# Mutations in a nanobody modelled against a DUF971 protein

The surface covered by the nanobody belonged to a DUF971 domain-containing protein from Alphaproteobacteria. It consisted mostly of β-strands, with contributions from neighbouring loops and a helix. All structures and binding outcomes described here were predictions drawn from modelled interfaces, and none was measured.

Target sequence, possibly one domain of the protein: MLEIAFDDGSRFTYPAELLRVESPSADVQGHGPSQKVTPAGKRSVAITAVEPVGNYAIRITFDDGHSTGIYSWTDLHDRFGTGQEQLWNDYLRRIAEQGLER

Starting nanobody: QVQLVETGGGSVQAGDSLTLSCAASERTISNYAVGWYRQVPGKEREPVAALSSDGGIINYADSVEGRFTISRDNAKNTMYLRMSSLKPEDTAVYYCAAGGAWLGTRDYDYWGQGTQVTVSS

Computed backbone of the complex, before any changes:
Amino acid sequence: MLEIAFDDGSRFTYPAELLRVESPSADVQGHGPSQKVTPAGKRSVAITAVEPVGNYAIRITFDDGHSTGIYSWTDLHDRFGTGQEQLWNDYLRRIAEQGLER
Amino acid sequence: QVQLVETGGGSVQAGDSLTLSCAASERTISNYAVGWYRQVPGKEREPVAALSSDGGIINYADSVEGRFTISRDNAKNTMYLRMSSLKPEDTAVYYCAAGGAWLGTRDYDYWGQGTQVTVSS
């Protein structure tokens, strides 16, 4: 669980699994929607490091060795923050459609 | 050289609360990310909670989320781990760590000696 406070007074909590399976890394998102990967088996993943990338993003390292995701503050606020419920429900749908387990 | 000293460990019953303190010698910890780790004998040390240097980013292990709270008092050069609803599986040696400005760096610069927490059923 990652927690971030923003200057507009909002505060979001992010499950490590959500950040991992929707990582902005090309290994997950690909170069277009048809190339997007649906990572499975990440229910117990943990965050091991969070590091700055300039003034506009962070890089998150997970205990499964994934460290290539660069999370912009805009994405953390919008896509993973206010949009978190939709993002998670879309992932659960893709897991079910592909016959995978979390 | 910064030294970290944990206090507040001990034996408690399941469901009890306990607060650990980590005091830093001779330097302010306000410039560092800080964290708590725990180790059960025969297992690897695992992260419990971490707090960025500016306090804007916090990470908790899933097993303690909602039960533990990390905080810091920069005036006292001390960080805390408030543990509530303790379970027998929380039994471990707890270590505080400090270094860098961001959470969970691969190598923290400073580590405490550890304090034992024992939770009886």
């Amino acid at each position: 669980m990652l927690e971030i406070a923003f200057d507009d007074g909002s505060r979001f909590t992010y499950p490590a699994e959500l950040l991992r399976v929707e990582s902005p890394s090309a290994d997950v998102q690909g170069h277009g929607p048809s190339q997007k990967v649906t990572p499975a088996g990440k229910r117990s993943v943990a965050i091991t490091a969070v590091e700055p990338v300039g003034n506009y993003a962070i890089r998150i390292t997970f205990d499964d060795g994934h460290s290539t995701g660069i999370y912009s503050w805009t994405d953390l606020h919008d896509r993973f923050g206010t949009g978190q419920e939709q993002l998670w429900n879309d992932y659960l749908r893709r897991i079910a459609e592909q016959g995978l387990e979390r | 050289q910064v030294q970290l000293v944990e206090t507040g460990g001990g034996s408690v019953q399941a469901g009890d609360s306990l607060t650990l303190s980590c005091a830093a010698s001779e330097r302010t910890i306000s410039n560092y990310a800080v964290g708590w780790y725990r180790q059960v004998p025969g297992k690897e040390r695992e992260p419990v909670a971490a707090l960025s240097s500016d306090g804007g980013i916090i990470n908790y292990a899933d097993s303690v989320e909602g039960r533990f709270t990390i905080s810091r008092d920069n005036a006292k050069n001390t960080m805390y781990l408030r543990m509530s609803s303790l379970k027998p599986e929380d039994t471990a040696v707890y270590y505080c760590a400090a270094g860098g400005a961001w959470l969970g760096t691969r190598d923290y610069d400073y580590w405490g000696q550890g304090t034992q927490v024992t939770v009886s059923s």

Residues were numbered sequentially along each chain, without an antibody numbering scheme. Mutations were made only in the binder, and each mutant was built on and compared with the best design so far. The starting nanobody had no reliable modelled position on the target.

## Mutant 1: valine in place of Ile58, glycine in place of Asn59, histidine in place of Leu103 and valine in place of Gly104

Together, these mutations in the CDR2 and CDR3 loops reduced predicted binding. Neither parent nor mutant could be placed with confidence, so no contacts could explain the difference. The starting design was kept.

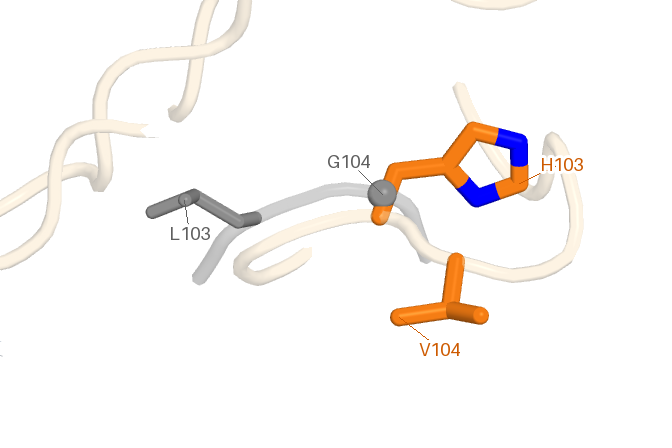
Histidine in place of Leu103 and valine in place of Gly104, with the old binder laid onto the new pose; old side chains are gray, new ones orange and target residues blue, though none is close enough to appear here. Here and below, any dashes link polar atoms that lie close in one sampled model; some don't hold up in repeat predictions, and the text doesn't count them.

## Mutant 2: glutamate in place of Gly56, valine in place of Ile57, threonine in place of Ile58 and tyrosine in place of Leu103

Predicted affinity decreased with this set. It added a negative charge to CDR2, trimmed its hydrophobic side chains and put an aromatic ring in CDR3. The pose remained uncertain, and no single mutation could be blamed.

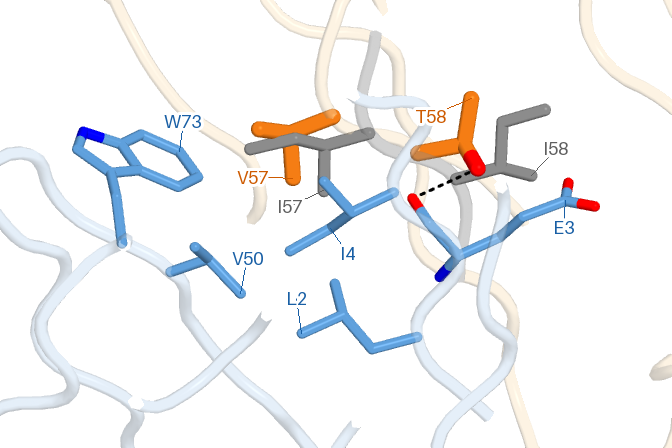
Valine in place of Ile57 and threonine in place of Ile58, with target Leu2, Glu3, Ile4, Val50 and Trp73.

## Mutant 3: alanine in place of Gly104

Alanine at this CDR3 position was predicted to impair binding. Even a methyl group restricts the backbone conformations open to glycine, but without a dependable pose the cause stayed unknown.

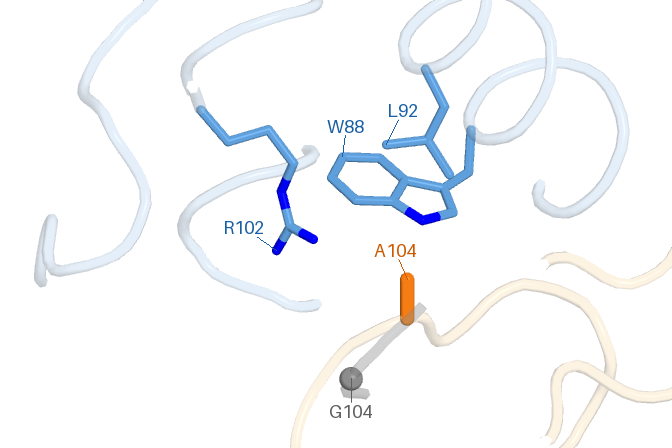
Alanine in place of Gly104, with target Trp88, Leu92 and Arg102 and the old binder laid onto the new pose.

## Mutant 4: threonine in place of Ile57, glutamate in place of Ile58, histidine in place of Trp102 and aspartate in place of Gly104

Predicted binding was reduced by this combination, which made both CDR2 and CDR3 more polar. Again there was no settled interface to interpret, and the starting sequence remained the best design so far.

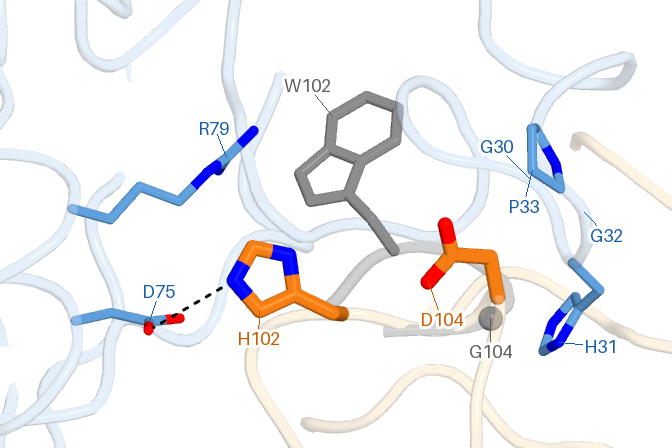
Histidine in place of Trp102 and aspartate in place of Gly104, with target residues including His31, Pro33, Asp75 and Arg79 and the old binder laid onto the new pose.

## Mutant 5: lysine in place of Gly56

Lysine at this CDR2 position increased predicted affinity. The glycine parent had lacked a credible pose, whereas the mutant had one. Lys56 formed a salt bridge with target Asp7, and its backbone hydrogen-bonded to that of target Ala5. The charge pair plausibly helped to hold CDR2 in register along the target strand. This mutation was carried forward.

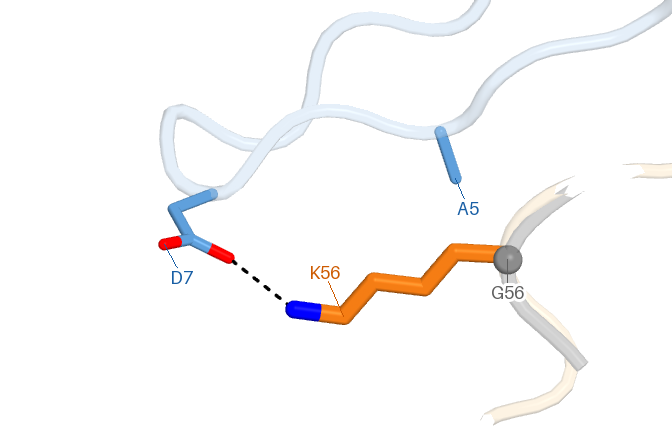
Lysine in place of Gly56, with target Ala5 and Asp7.

## Mutant 6: aspartate in place of Asn31

With aspartate at this CDR1 position, predicted affinity fell sharply, and the model no longer placed the binder reliably. Asn31 had made no lasting contact with the target, so the contacts did not explain why a similarly sized, negatively charged residue cost so much.

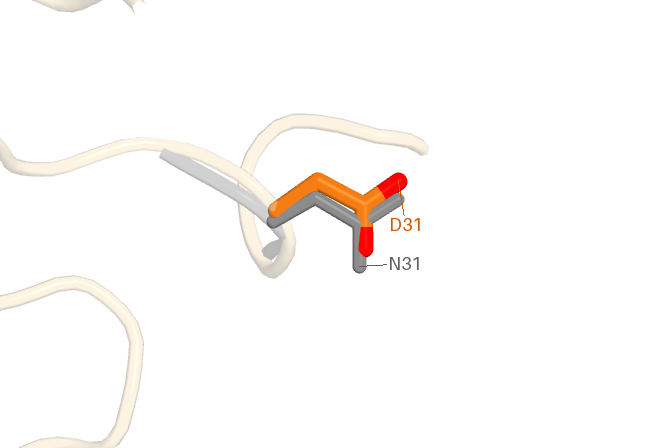
Aspartate in place of Asn31, laid onto the earlier design's pose, with no target residue near enough to draw.

## Mutant 7: tryptophan in place of Gly104

Tryptophan here was predicted to impair binding severely. Gly104 had only grazed target Thr48 and Ala49, and the mutant had no trustworthy pose. The large indole ring may have been hard to accommodate so close to the strand, or may have altered the shape of CDR3.

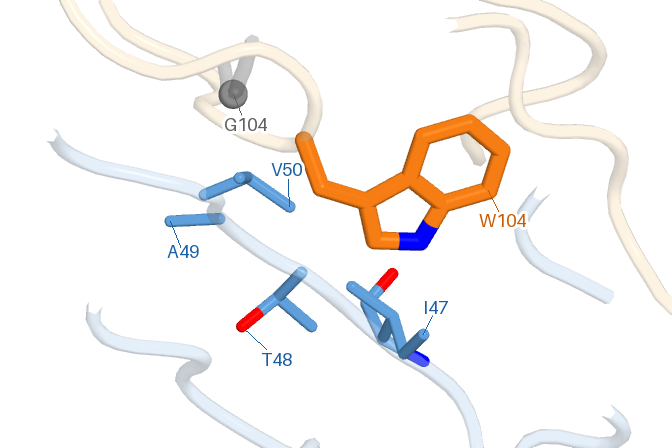
Tryptophan in place of Gly104, laid onto the earlier design's pose, with target Ile47, Thr48, Ala49 and Val50.

## Mutant 8: histidine in place of Leu103

Predicted binding was greatly reduced by this CDR3 mutation. Leu103 had rested against target Val50 and shared a backbone hydrogen bond with it, but with histidine the pose became uncertain. A polar imidazole was probably a poorer partner for valine than an aliphatic side chain.

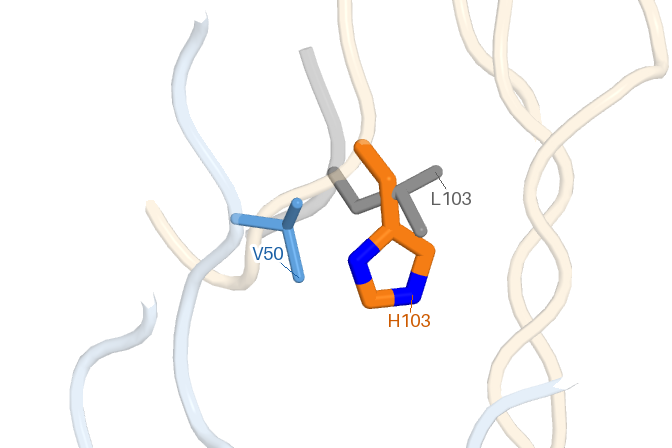
Histidine in place of Leu103, with target Val50.

## Mutant 9: phenylalanine in place of Asn59

Phenylalanine at this CDR2 position decreased predicted affinity. Both the old and the new residue lay against target Ile47, so the contacts gave no clear reason. A larger, more hydrophobic side chain brought no benefit despite that nonpolar neighbour.

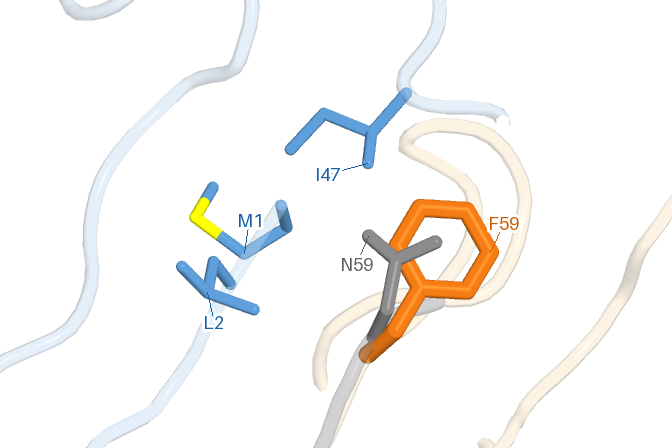
Phenylalanine in place of Asn59, with target Met1, Leu2 and Ile47.

## Mutant 10: glutamine in place of Asn59

A large drop in predicted affinity followed this mutation. Asn59 had touched target Ile47, whereas the glutamine mutant could not be positioned with confidence. Glutamine keeps the amide but is longer by a methylene group. Together with the phenylalanine result, this suggested that the site preferred a short side chain.

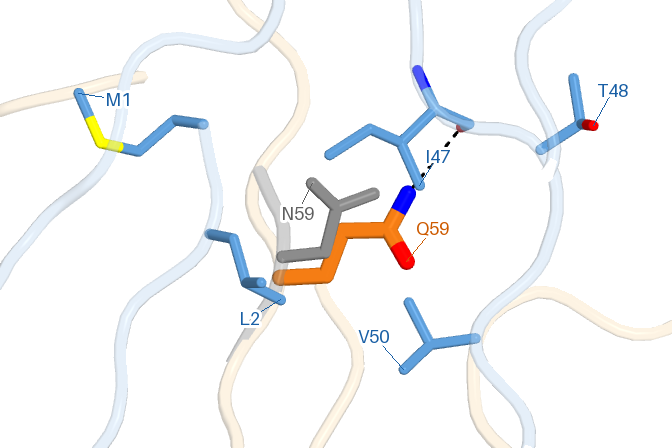
Glutamine in place of Asn59, with target Met1, Leu2, Ile47, Thr48 and Val50.

## Mutant 11: isoleucine in place of Val34, isoleucine in place of Leu103, asparagine in place of Gly104 and tyrosine in place of Thr105

Predicted binding was improved by this set. In CDR3, Tyr105 packed against target Thr48 and made a backbone hydrogen bond with it, where threonine had only brushed it. Asn104 sat against target Ala49, replacing the glancing contact of glycine. Ile103 retained the backbone hydrogen bond to target Val50, although the packing seen with leucine was absent. That valine was now contacted by binder Ile57. Position 34, in CDR1, had no steady target contact before or after.

Closer pairing of CDR3 with the target strand was a reasonable explanation, but the gain could not be assigned to any one mutation. All four were carried forward.

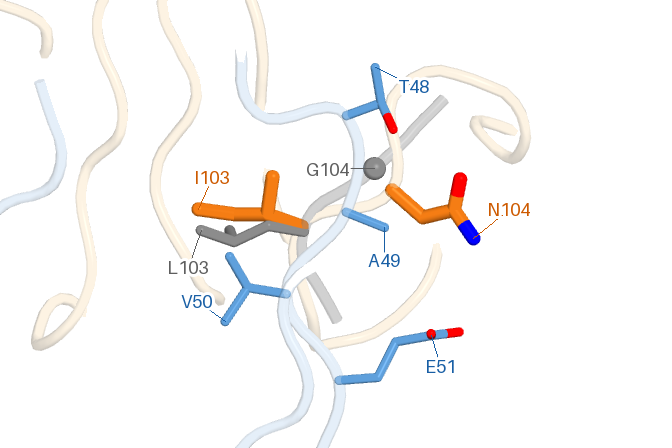
Isoleucine in place of Leu103 and asparagine in place of Gly104, with target Thr48, Ala49, Val50 and Glu51.

## Mutant 12: arginine in place of Lys56, leucine in place of Ile58, isoleucine in place of Asn104 and aspartate in place of Tyr105

These mutations were predicted to weaken binding greatly, and no reliable pose remained. In the parent, Lys56 had engaged target Ala5 and Asp7, binder Ile58 had packed and backbone-bonded with target Glu3, and Asn104 and Tyr105 had covered target Ala49 and Thr48. Arginine preserved the positive charge, but with both loops altered at once its own effect was unknown.

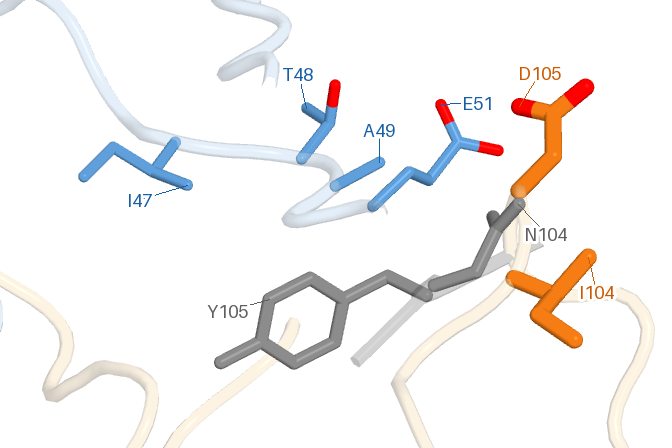
Isoleucine in place of Asn104 and aspartate in place of Tyr105, laid onto the earlier design's pose, with target Ile47, Thr48, Ala49 and Glu51.

## Mutant 13: glutamine in place of Asn59

On the new background, glutamine again reduced predicted binding, though less severely. This time the pose held, and Gln59 lay against target Ile47 as asparagine had. The remodelled CDR3 may have made the complex more tolerant, while the shorter amide was still preferred.

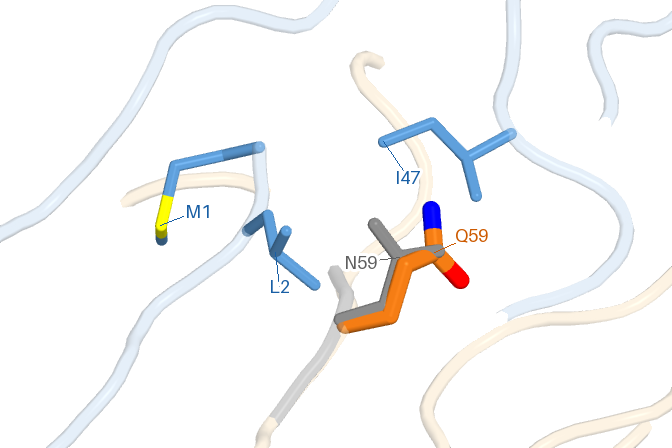
Glutamine in place of Asn59, with target Met1, Leu2 and Ile47.

## Mutant 14: phenylalanine in place of Trp102, leucine in place of Ile103, threonine in place of Tyr105 and aspartate in place of Arg106

Predicted affinity decreased steeply with these CDR3 mutations, and the placement became unreliable. Trp102 had spread across target Val50, Glu51, Pro52 and Ile58, a patch that a smaller ring might cover less well. The mutant also reverted positions 103 and 105, whose backbones had bonded to target Val50 and Thr48, and reversed the charge at 106, which had no steady contact. Any of these could have contributed.

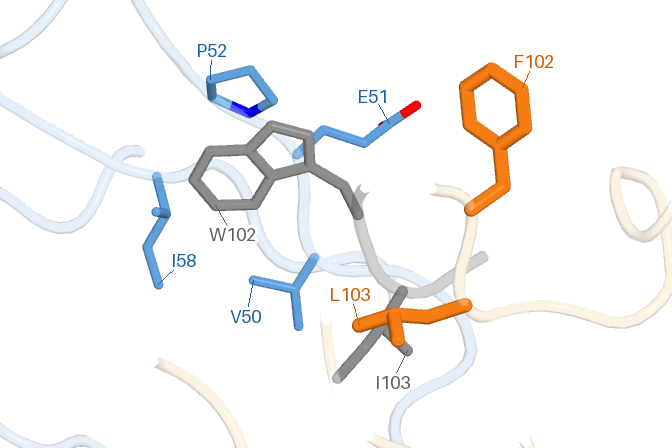
Phenylalanine in place of Trp102 and leucine in place of Ile103, laid onto the earlier design's pose, with target Val50, Glu51, Pro52 and Ile58.

## Mutant 15: lysine in place of Ile57

Lysine at this CDR2 position strongly reduced predicted binding. Ile57 had packed against target Val50, and its replacement left no convincing pose. Burying a charge against a nonpolar surface is costly, which probably explained why lysine suited position 56, beside an aspartate, but not the next position along.

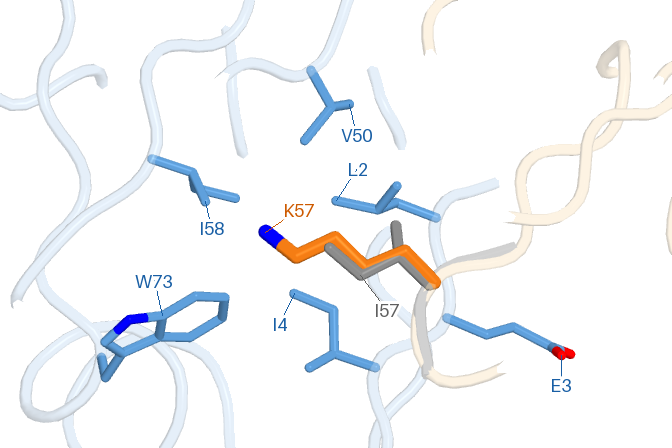
Lysine in place of Ile57, laid onto the earlier design's pose, with target Leu2, Glu3, Ile4, Val50, Ile58 and Trp73.

## Mutant 16: threonine in place of Asn104

Threonine here was predicted to impair binding. Asn104 had packed against target Ala49, whereas threonine only skimmed Thr48 and Ala49, much as glycine had. Its shorter, β-branched side chain appeared to fit the strand less closely, and asparagine was retained.

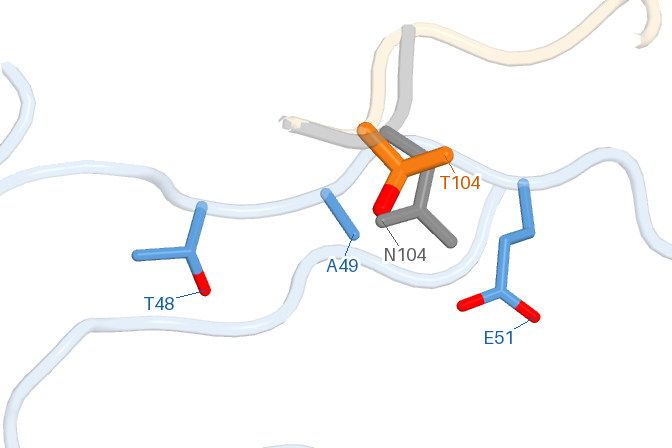
Threonine in place of Asn104, with target Thr48, Ala49 and Glu51.

## Mutant 17: threonine in place of Ser52

Predicted affinity increased with this CDR2 mutation. Neither serine nor threonine made steady contact with the target, but binder Ile57 now reached target Leu2, Ile4 and Trp73 in addition to Val50. The extra methyl group may have acted indirectly, shaping the loop so that Ile57 sat deeper in this hydrophobic cluster. The mutation was carried forward.

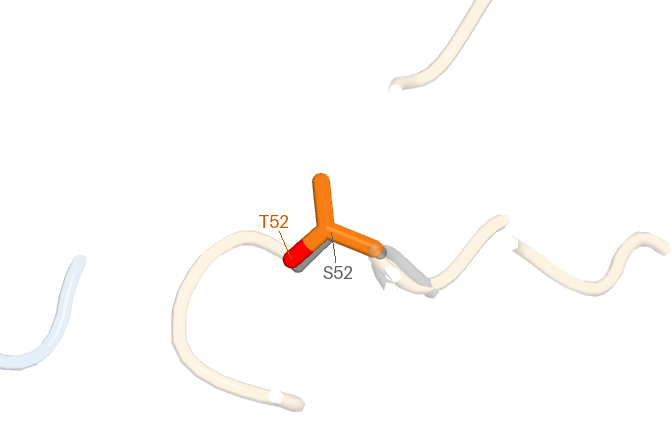
Threonine in place of Ser52, with no target residue near enough to draw.

## Mutant 18: threonine in place of Ile57, leucine in place of Ile58, valine in place of Ile103 and phenylalanine in place of Tyr105

Predicted binding was much reduced, and the binder lost its well-defined position. A smaller, more polar residue at 57 would be expected to fill the hydrophobic cluster less well. However, binder Ile58, Ile103 and Tyr105 had each combined packing with a backbone hydrogen bond, to target Glu3, Val50 and Thr48 respectively, so the loss could not be traced to one site.

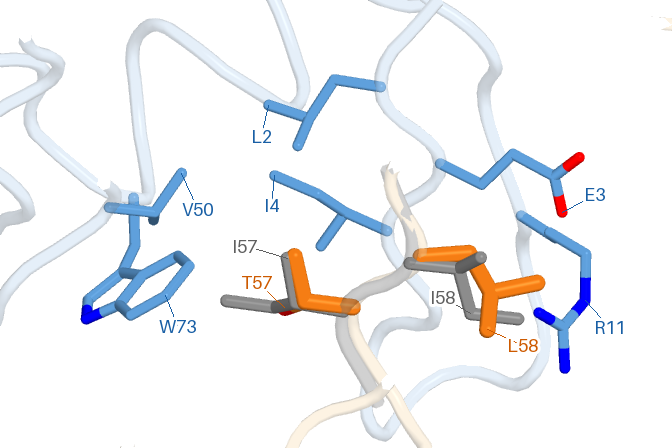
Threonine in place of Ile57 and leucine in place of Ile58, laid onto the earlier design's pose, with target Leu2, Glu3, Ile4, Arg11, Val50 and Trp73.

## Mutant 19: serine in place of Thr28

Predicted binding was essentially unchanged by serine at this CDR1 position. Neither residue contacted the target consistently, which fitted the small effect of removing a methyl group. Threonine was kept.

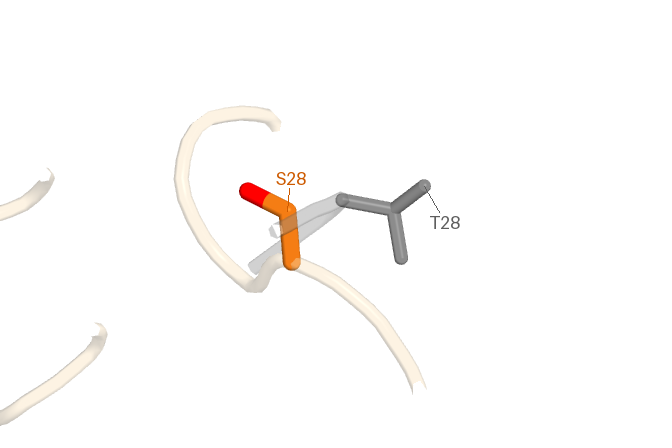
Serine in place of Thr28, with no target residue near enough to draw.

## The best design and the preferences of the target

Mutant 17 was the best design overall. It differed from the start by Ile34, Thr52, Lys56, Ile103, Asn104 and Tyr105. Its predicted binding was far better, although the modelled interface was only moderately confident.

Final nanobody: QVQLVETGGGSVQAGDSLTLSCAASERTISNYAIGWYRQVPGKEREPVAALTSDGKIINYADSVEGRFTISRDNAKNTMYLRMSSLKPEDTAVYYCAAGGAWINYRDYDYWGQGTQVTVSS

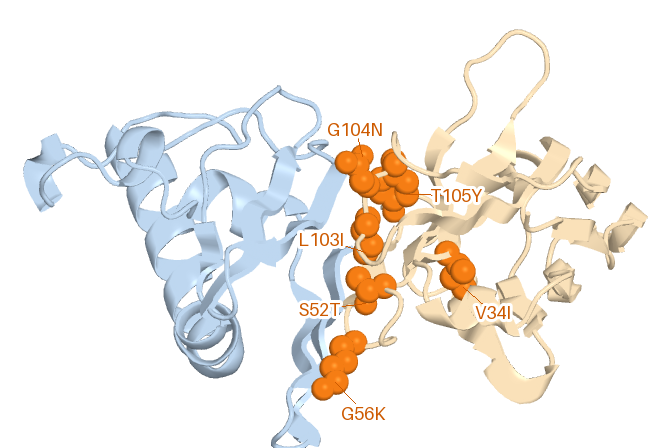
The whole final complex, with the target in pale blue, the binder in pale orange and side chains that differ from the start as orange spheres.

The predictions favoured a binder that paired its backbone with two stretches of target strand. Along one, binder Lys56, Ile58 and framework Tyr60 hydrogen-bonded to target Ala5, Glu3 and Met1, with framework Glu65 also resting on Met1. Along the other, binder Ile103 and Tyr105 bonded to target Val50 and Thr48.

In CDR2, the models favoured lysine at 56 opposite target Asp7, a hydrophobic residue at 57 against target Leu2, Ile4, Val50 and Trp73, and the short asparagine at 59 beside target Ile47, with threonine at 52 as apparent support. In CDR3, they favoured an aliphatic residue at 103 and asparagine at 104, which in the final model both packed on target Ala49 and hydrogen-bonded to target Glu51. Binder Ile58, Trp102 and Tyr105 supplied further packing, but were never varied alone, so their exact requirements remained open.

The predictions argued against lysine at 57, histidine at 103, longer side chains at 59, and tryptophan or threonine at 104. They also disfavoured aspartate at 31, even though that position made no steady contact with the target.